Antibody variants against acylphosphatase

The target is acylphosphatase, a small enzyme that hydrolyses acyl phosphates. The site consists of two loops and the neighbouring helix and strand residues, and the binder is an antibody Fv. Every structure and outcome here is a computed prediction, and none comes from a measurement.

Target sequence: MNKRIEAIIHGRVQGVAFRYYTDKQARLLGLCGWVANRPDGTVRVVAEGPEPNLRKFAEWLHQGPPAARVDFVDLNWLDATGEFRDFTIRG

Starting Fv: VH: QVQLVQSGAEVKKPGASVKVSCKASGYDFIDNIMNWVRQAPGQGLEWMGDIALIDSDPQYDKKFQGRVTMTRDTSISTAYMELSRLRSDDTAVYYCARANLFSPIDHSMDVWGQGTTVTVSS VL: DIQMTQSPSFLSASVGDRVTITCRASQGISKDLAWYQQKPEKAPKRLIYAASKLQSGVPSRFSGSGSGTEFTLTISSLQPEDFATYYCQQAKGQYFTFGQGTKLEIK

The predicted pose of the binder on its target:
């Protein structure tokens, strides 16, 4: 059953290729959605797919790429909308 | 040998923009984060921001948000910093300095460019 | 923002002296601290990273210590070539910041 997560990632998370590696992780796990840098210094992620794969993805978001320091992940679980066909890097 | 070579000195009028280049030699340009640091005459070091070179992922200090743009061209191993709407207090030496993209414990800058003097005067 | 305060701002010492420069962070930064040396008209040079790890090629008379909010750079036996300004830099926060610098003069 497909689920949805929406995450706001806080810390030293911009300037460290967070979006690049988030895209790689999402594709590896067969997830759709997007990742973006926000002007407030956070990274926003929306992902949909099988719940087990989303759990692995969420675990990775708490770590981030090697150069990142993730302080806090504001994570919400929702029903999947089915709106996405791919994973993309937005802004 | 890893080396960062910056573009030459610039003289600008208030309100103009300046774009400083930083060419890396050695290898693995995209395995790095490029930092930009400036130093006004007689003053300390001021971090302006950085950019992960693999995907052009920038982060700017709040002081420069809206005036600074950091970019790169991987085909020529060159990073750029552009500062717009220059003021006289932007007169400084501007340095590029690299950090390792893959180190979880070392986020500091091991190699520095020679510096580019930017003078803003009317 | 994490503020970094160095002390002293200015230091005068003799060749052979043991010199200590302190850097304090406004909040905990674990061991995410580097030390740089800058000589007049030159780019900064990294001495220490991760609070205590010596950069390759840096003389062993330089050492760093500390964690959390208080850090020290020590030069165990000052040499004439150590005349420079020294900066600490935190690498924990979203935005990096430098200490204001410590100018070391040789008597």
């Amino acid at each position: 059953m497909n689920k949805r997560i929406e995450a706001i990632i806080h810390g030293r998370v911009q300037g460290v290729a967070f979006r690049y590696y988030t895209d790689k992780q999402a594709r590896l796990l067969g997830l759709c959605g997007w990742v973006a840098n926000r002007p407030d210094g956070t990274v926003r992620v929306v992902a949909e797919g099988p719940e087990p794969n989303l759990r692995k993805f969420a675990e990775w978001l708490h770590q981030g790429p090697p150069a990142a320091r993730v302080d806090f992940v504001d994570l919400n679980w929702l029903d999947a909308t089915g709106e996405f066909r791919d994973f993309t890097i937005r802004g | 040998q890893v080396q960062l070579v910056q573009s030459g000195a610039e003289v600008k009028k208030p309100g103009a923009s300046v774009k400083v280049s930083c060419k890396a030699s050695g290898y693995d340009f995209i395995d790095n984060i490029m930092n930009w640091v400036r130093q006004a005459p007689g003053q300390g070091l001021e971090w302006m921001g950085d950019i992960a070179l693999i995907d052009s992922d920038p982060q700017y200090d709040k002081k420069f948000q809206g005036r600074v743009t950091m970019t790169r061209d991987t085909s020529i191993s060159t990073a750029y910093m552009e500062l717009s709407r220059l003021r006289s207090d932007d007169t400084a030496v501007y340095y590029c300095a690299r950090a390792n993209l893959f180190s979880p414990i070392d986020h500091s800058m091991d190699v520095w460019g020679q510096g580019t003097t930017v003078t803003v005067s009317s | 923002d994490i503020q970094m305060t160095q002390s002293p701002s200015f230091l005068s010492a003799s060749v052979g002296d043991r010199v200590t420069i302190t850097c304090r962070a406004s909040q905990g930064i674990s061991k995410d601290l580097a030390w740089y040396q800058q000589k007049p008209e030159k780019a900064p040079k990294r001495l220490i990273y991760a609070a205590s790890k010596l950069q390759s090629g840096v003389p062993s008379r330089f050492s760093g210590s500390g964690s959390g909010t208080e850090f020290t750079l020590t030069i165990s036996s000052l040499q004439p070539e150590d005349f420079a300004t020294y900066y600490c830099q935190q690498a924990k926060g979203q935005y990096f910041t430098f200490g204001q610098g410590t100018k070391l003069e040789i008597k």

Numbering is sequential along each chain. The target's loops run from Val13 to Ala17 and from Gly64 to Ala67, with Arg12, Arg19, Tyr20 and Arg69 alongside. Each design is made from, and compared with, the best one so far, called the baseline.

The first design has tyrosine in place of heavy-chain Asp57 and glutamate in place of heavy-chain Asp50, both in CDR-H2, and predicted binding is greatly reduced. In the baseline, Asp57 hydrogen-bonds to the backbone of target Gly15, Val16 and Ala17 and to target Asn37, and forms a salt bridge with target Arg19. Asp50 pairs with target Arg12. The variant cannot be placed reliably on the target. Losing the Asp57 network is the likelier cause, though the two replacements are not separated.

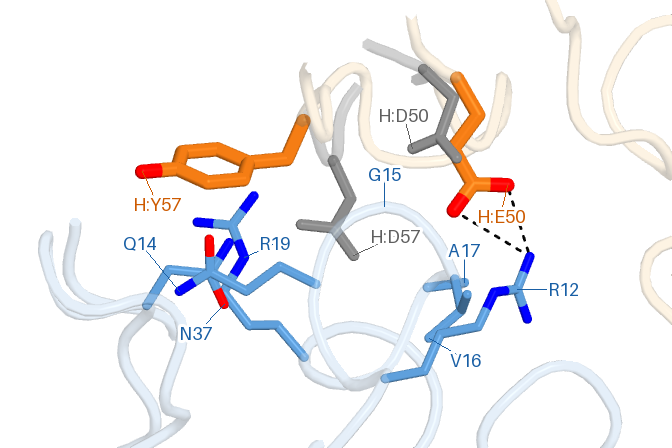
Tyrosine in place of heavy-chain Asp57 and glutamate in place of heavy-chain Asp50, with old side chains gray, new ones orange, and target residues including Arg12, Val16 and Arg19 blue. Each close-up shows one of several predicted models, with close polar atoms joined by dashes; a bond that most other predictions lack is treated as absent in the text.

With tyrosine in place of heavy-chain Leu101, in CDR-H3, the Fv is less likely to bind, by the model. Leucine rests against target Val16. Tyrosine adds a hydrogen bond to that residue's backbone and reaches target Ala17, Tyr21, Pro66 and Ala67. However, heavy-chain Ile33 and His107 lose their contacts with target Val16 and Ala67, so the larger ring may gain its contacts by displacing its neighbours.

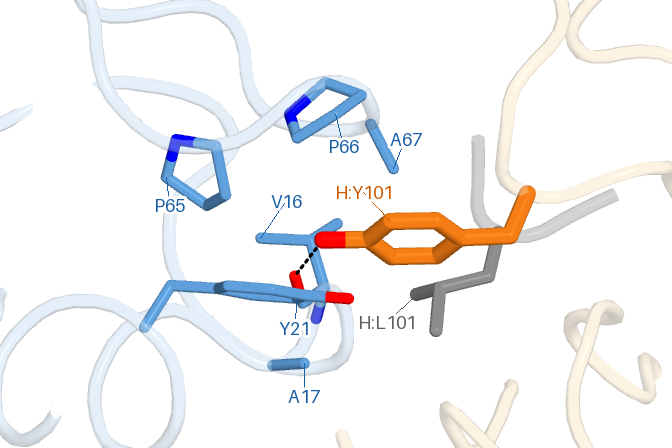
Tyrosine in place of heavy-chain Leu101, with target Val16, Tyr21, Pro66 and Ala67.

Aspartate in place of heavy-chain Phe102, also in CDR-H3, sharply reduces predicted binding. Phenylalanine only brushes target Tyr21 and Pro66, yet the variant has no dependable binding arrangement. A carboxylate beside these largely nonpolar rings would plausibly give up water for little return.

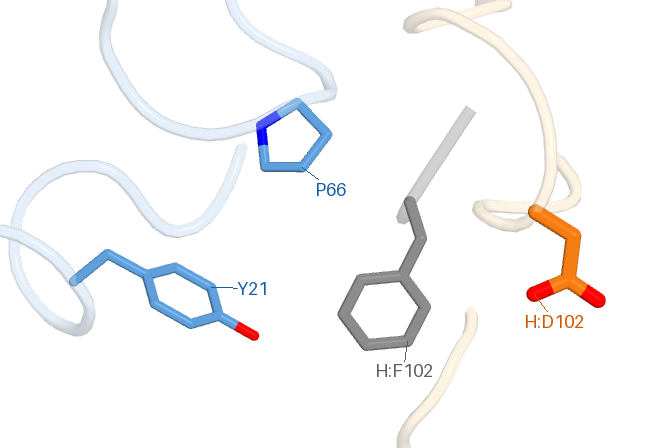
Aspartate in place of heavy-chain Phe102, overlaid on the baseline pose beside target Tyr21 and Pro66.

Arginine in place of heavy-chain Pro104, further along CDR-H3, improves predicted binding and gives a new baseline. Proline hardly reaches target Pro66. Arginine lies against target Gln63 and Pro66 and hydrogen-bonds to the backbone of Gly64 and Pro65. Its long stem and hydrogen-donating tip appear to suit a loop of proline rings and exposed carbonyls.

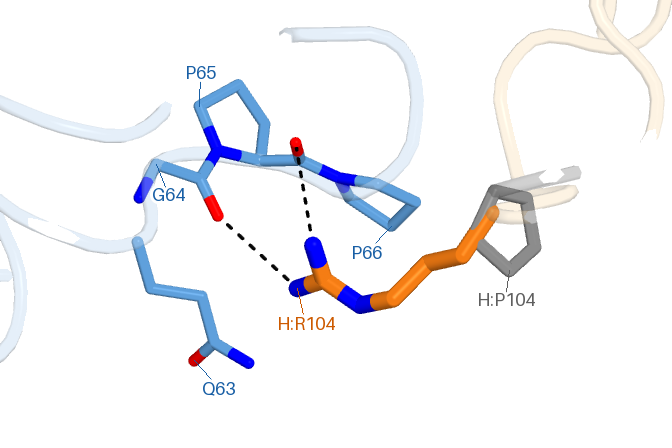
Arginine in place of heavy-chain Pro104, with target Gln63 through Pro66.

A design with leucine in place of heavy-chain Phe102 is more likely to bind, by the model, and is carried forward. Like phenylalanine, leucine just grazes target Tyr21 and Pro66. Nearby, heavy-chain Leu101 gains contact with target Val16 and Ala17, while heavy-chain Arg104 loses its bond to target Pro65. A smaller residue that stays nonpolar may let CDR-H3 settle better.

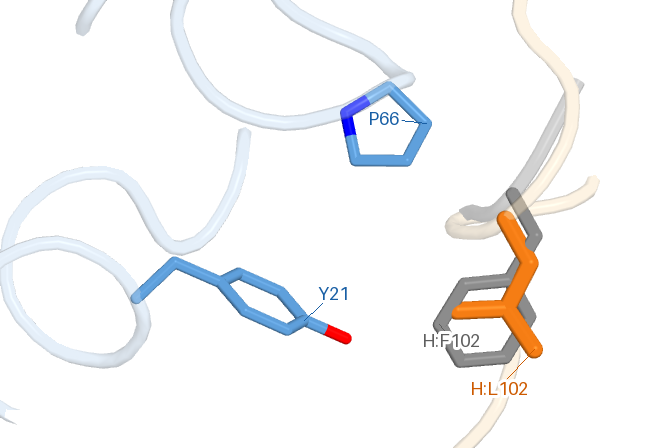
Leucine in place of heavy-chain Phe102, with target Tyr21 and Pro66.

With threonine in place of heavy-chain Pro58, in CDR-H2, predicted binding is improved, and the replacement joins the baseline. Both residues make only marginal contact with target Gln14 and Gly15, so the contacts do not explain the gain. Removing proline might relax the backbone beside heavy-chain Asp57.

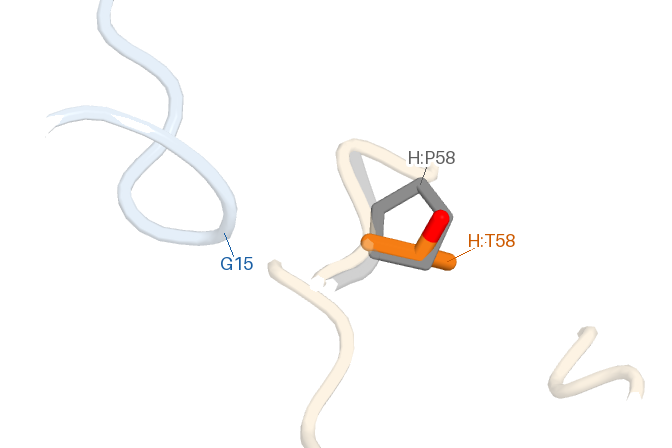
Threonine in place of heavy-chain Pro58, with target Gly15.

Tryptophan in place of heavy-chain Asp55, in CDR-H2, makes the Fv far less likely to bind, by the model. Aspartate sits against target Ala17 and Tyr20. Tryptophan keeps Tyr20 but trades Ala17 for target Arg19 and Ile89, and contacts around target Arg69 rearrange. The bulk may shift the whole Fv, and losing a negative charge near Arg19 may also hurt.

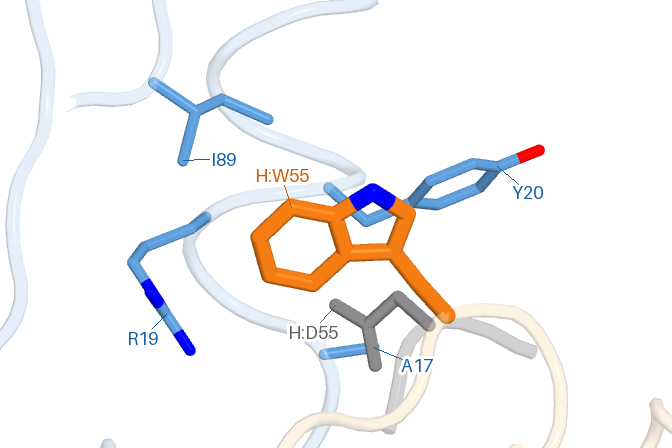
Tryptophan in place of heavy-chain Asp55, with target Ala17, Arg19, Tyr20 and Ile89.

Tyrosine in place of heavy-chain Arg104 leaves predicted binding essentially unchanged, so arginine stays. Tyrosine gives up target Gln63 and Gly64 but still covers Pro66, and its backbone bonds to target Arg69. Heavy-chain His107 also gains contacts with target Pro66 and Arg69, which may offset the losses.

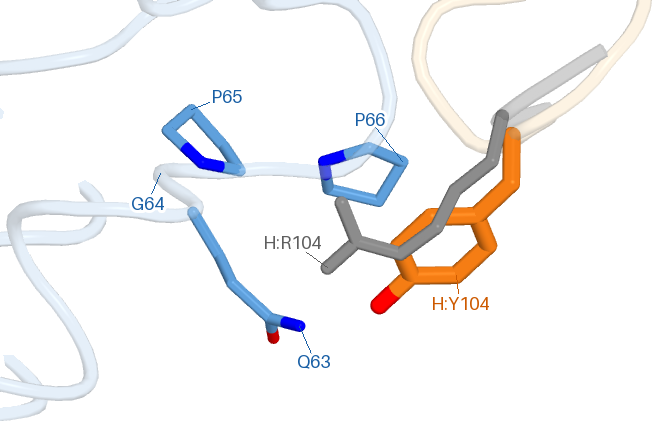
Tyrosine in place of heavy-chain Arg104, with target Gln63 through Pro66.

Asparagine in place of heavy-chain Arg104, together with glutamate in place of light-chain Lys92 in CDR-L3, reduces predicted binding. Glutamate turns a like-charge encounter with target Arg69 into a salt bridge, while asparagine keeps target Pro66 but loses Gln63 and Gly64. The shorter reach may outweigh the new charge pair, but either replacement could be responsible.

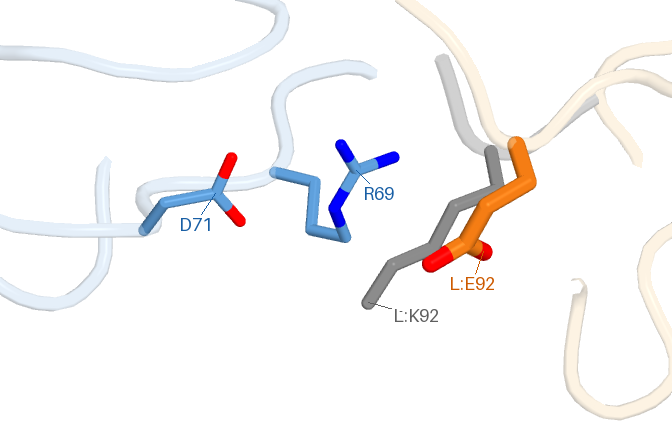
Glutamate in place of light-chain Lys92, with target Arg69 and Asp71.

With arginine in place of light-chain Lys92, the Fv is about as likely to bind, by the model, and the baseline keeps lysine. Both side chains lie against target Arg69 and put a positive charge near it, so the chemistry hardly changes.

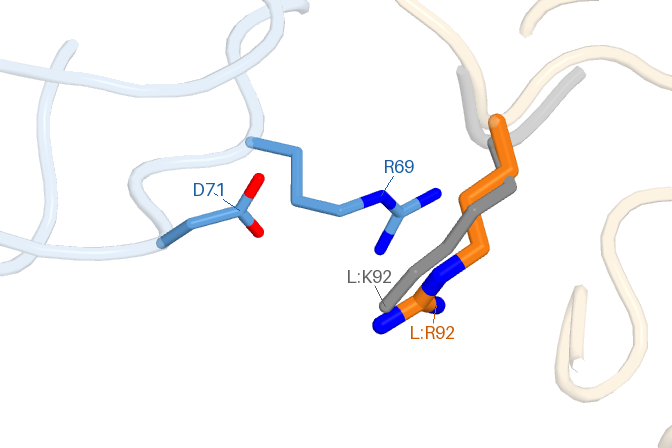
Arginine in place of light-chain Lys92, with target Arg69 and Asp71.

Proline in place of heavy-chain Arg104 restores the starting residue, and predicted binding is reduced. The contacts with target Gln63, Gly64 and Pro66 give way to a backbone hydrogen bond with target Arg69. Since arginine and tyrosine fare alike, what proline probably lacks is a side chain large enough to lie across this target loop.

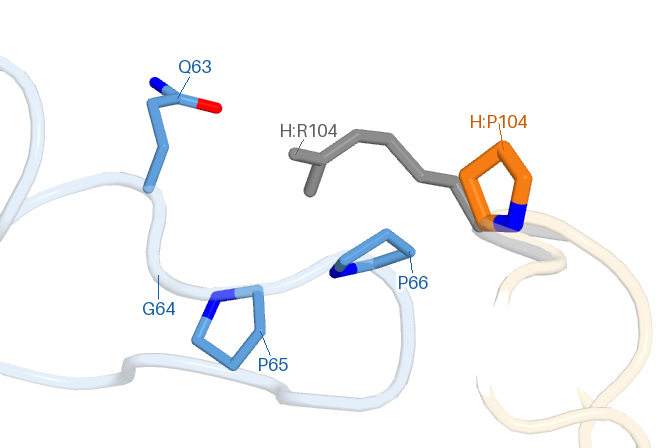
Proline in place of heavy-chain Arg104, with target Gln63 through Pro66.

A design with glutamine in place of heavy-chain Ile33, in CDR-H1, and histidine in place of heavy-chain Asp57 is much less likely to bind, by the model. It removes both a nonpolar contact with target Val16 and the carboxylate that holds that loop and target Arg19. No trustworthy complex emerges, and the share of each replacement is unknown.

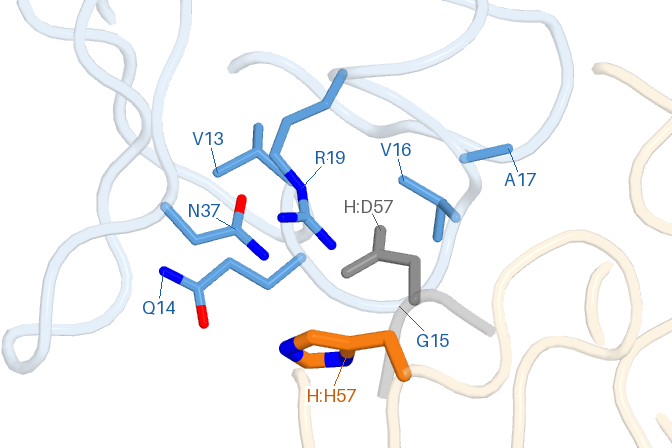
Histidine in place of heavy-chain Asp57, with target Val13 through Ala17, Arg19 and Asn37.

Threonine in place of heavy-chain Asp28, in CDR-H1, and serine in place of heavy-chain His107, in CDR-H3, together improve predicted binding, and both are kept. Position 28 has no consistent target contact before or after. Histidine touches target Ala67 and hydrogen-bonds to Arg69, whereas serine bonds to both target Arg12 and Arg69. Heavy-chain Arg104 gains a backbone bond to Arg69, and light-chain Lys92 exchanges its repulsion with Arg69 for a salt bridge to target Asp71. A small hydroxyl seems to fit between the arginines, though a contribution from position 28 cannot be excluded.

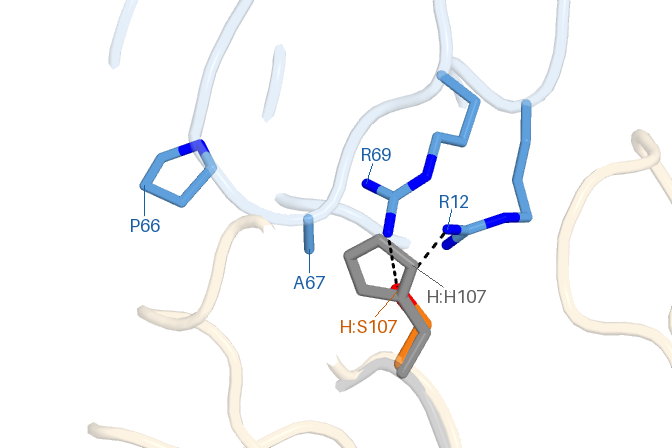
Serine in place of heavy-chain His107, with target Arg12, Ala67 and Arg69.

With proline in place of heavy-chain Asp57, predicted binding is greatly reduced, and the model finds no convincing pose. Proline cannot reproduce aspartate's bonds to the target's Gly15 to Ala17 backbone, Arg19 and Asn37, and it may also distort CDR-H2. This single replacement supports the idea that losing Asp57 drives the earlier paired results too.

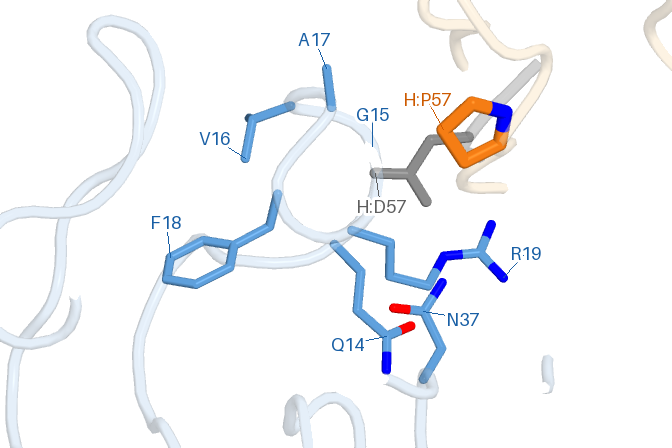
Proline in place of heavy-chain Asp57, with target Gln14 through Arg19 and Asn37.

Arginine in place of heavy-chain Ser107 and valine in place of light-chain Ala91, in CDR-L3, leave the Fv less likely to bind, by the model. Arginine bonds to the backbone of target Ala67 but forfeits serine's bonds to target Arg12 and Arg69. Valine loses alanine's backbone bond to Arg12, and the charge of light-chain Lys92 is again close to Arg69. Extra bulk and positive charge probably suit this basic patch poorly, although the two effects cannot be separated.

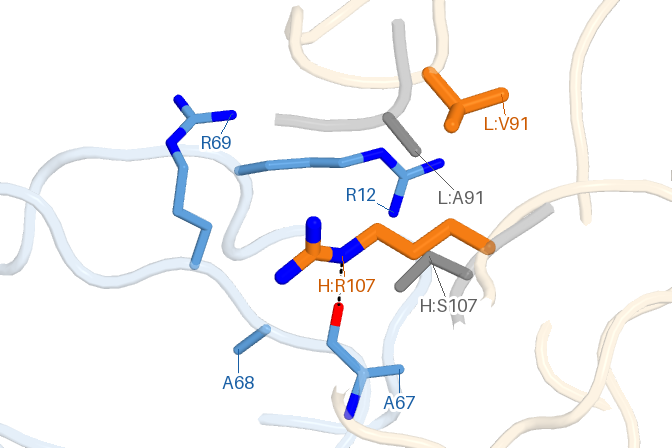
Arginine in place of heavy-chain Ser107 and valine in place of light-chain Ala91, with target Arg12, Ala67 and Arg69.

The best design overall carries heavy-chain Thr28, Thr58, Leu102, Arg104 and Ser107, with the light chain unchanged. By the model, it is far more likely to bind than the starting Fv.

Its sequence: VH: QVQLVQSGAEVKKPGASVKVSCKASGYTFIDNIMNWVRQAPGQGLEWMGDIALIDSDTQYDKKFQGRVTMTRDTSISTAYMELSRLRSDDTAVYYCARANLLSRIDSSMDVWGQGTTVTVSS VL: DIQMTQSPSFLSASVGDRVTITCRASQGISKDLAWYQQKPEKAPKRLIYAASKLQSGVPSRFSGSGSGTEFTLTISSLQPEDFATYYCQQAKGQYFTFGQGTKLEIK

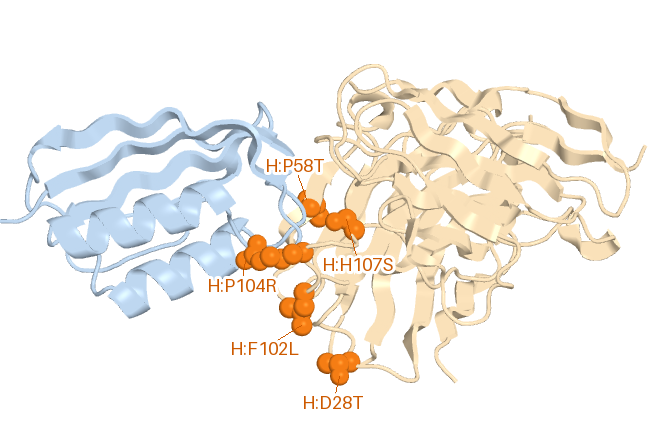
The whole final complex, with the target pale blue, the binder pale orange, and side chains that differ from the start as orange spheres.

The predictions favor, above all, aspartate at heavy-chain 57, where one small carboxylate engages the target's Gly15 to Ala17 backbone, Arg19 and Asn37. Around it, heavy-chain Ile33, Ala52 and Leu101 give nonpolar cover to target Val16, heavy-chain Ile54 and Asp55 meet target Tyr20, and heavy-chain Gln59 holds target Gln14. The heavy chain also does better with threonine than proline at 58, with leucine at 102, and with a large side chain such as arginine or tyrosine at 104 to cover target Pro66.

Near target Arg12 and Arg69, the favored arrangement has a small polar residue at heavy-chain 107. Light-chain Ala91 and Phe96 meet Arg12, while light-chain Asp32 and Lys92 pair with target Arg69 and Asp71 respectively. The predictions argue against replacing heavy-chain Asp57, against bulky aromatics at heavy-chain 55 or 101, against aspartate at 102 or proline at 104, and against enlarging heavy-chain 107 and light-chain 91 together.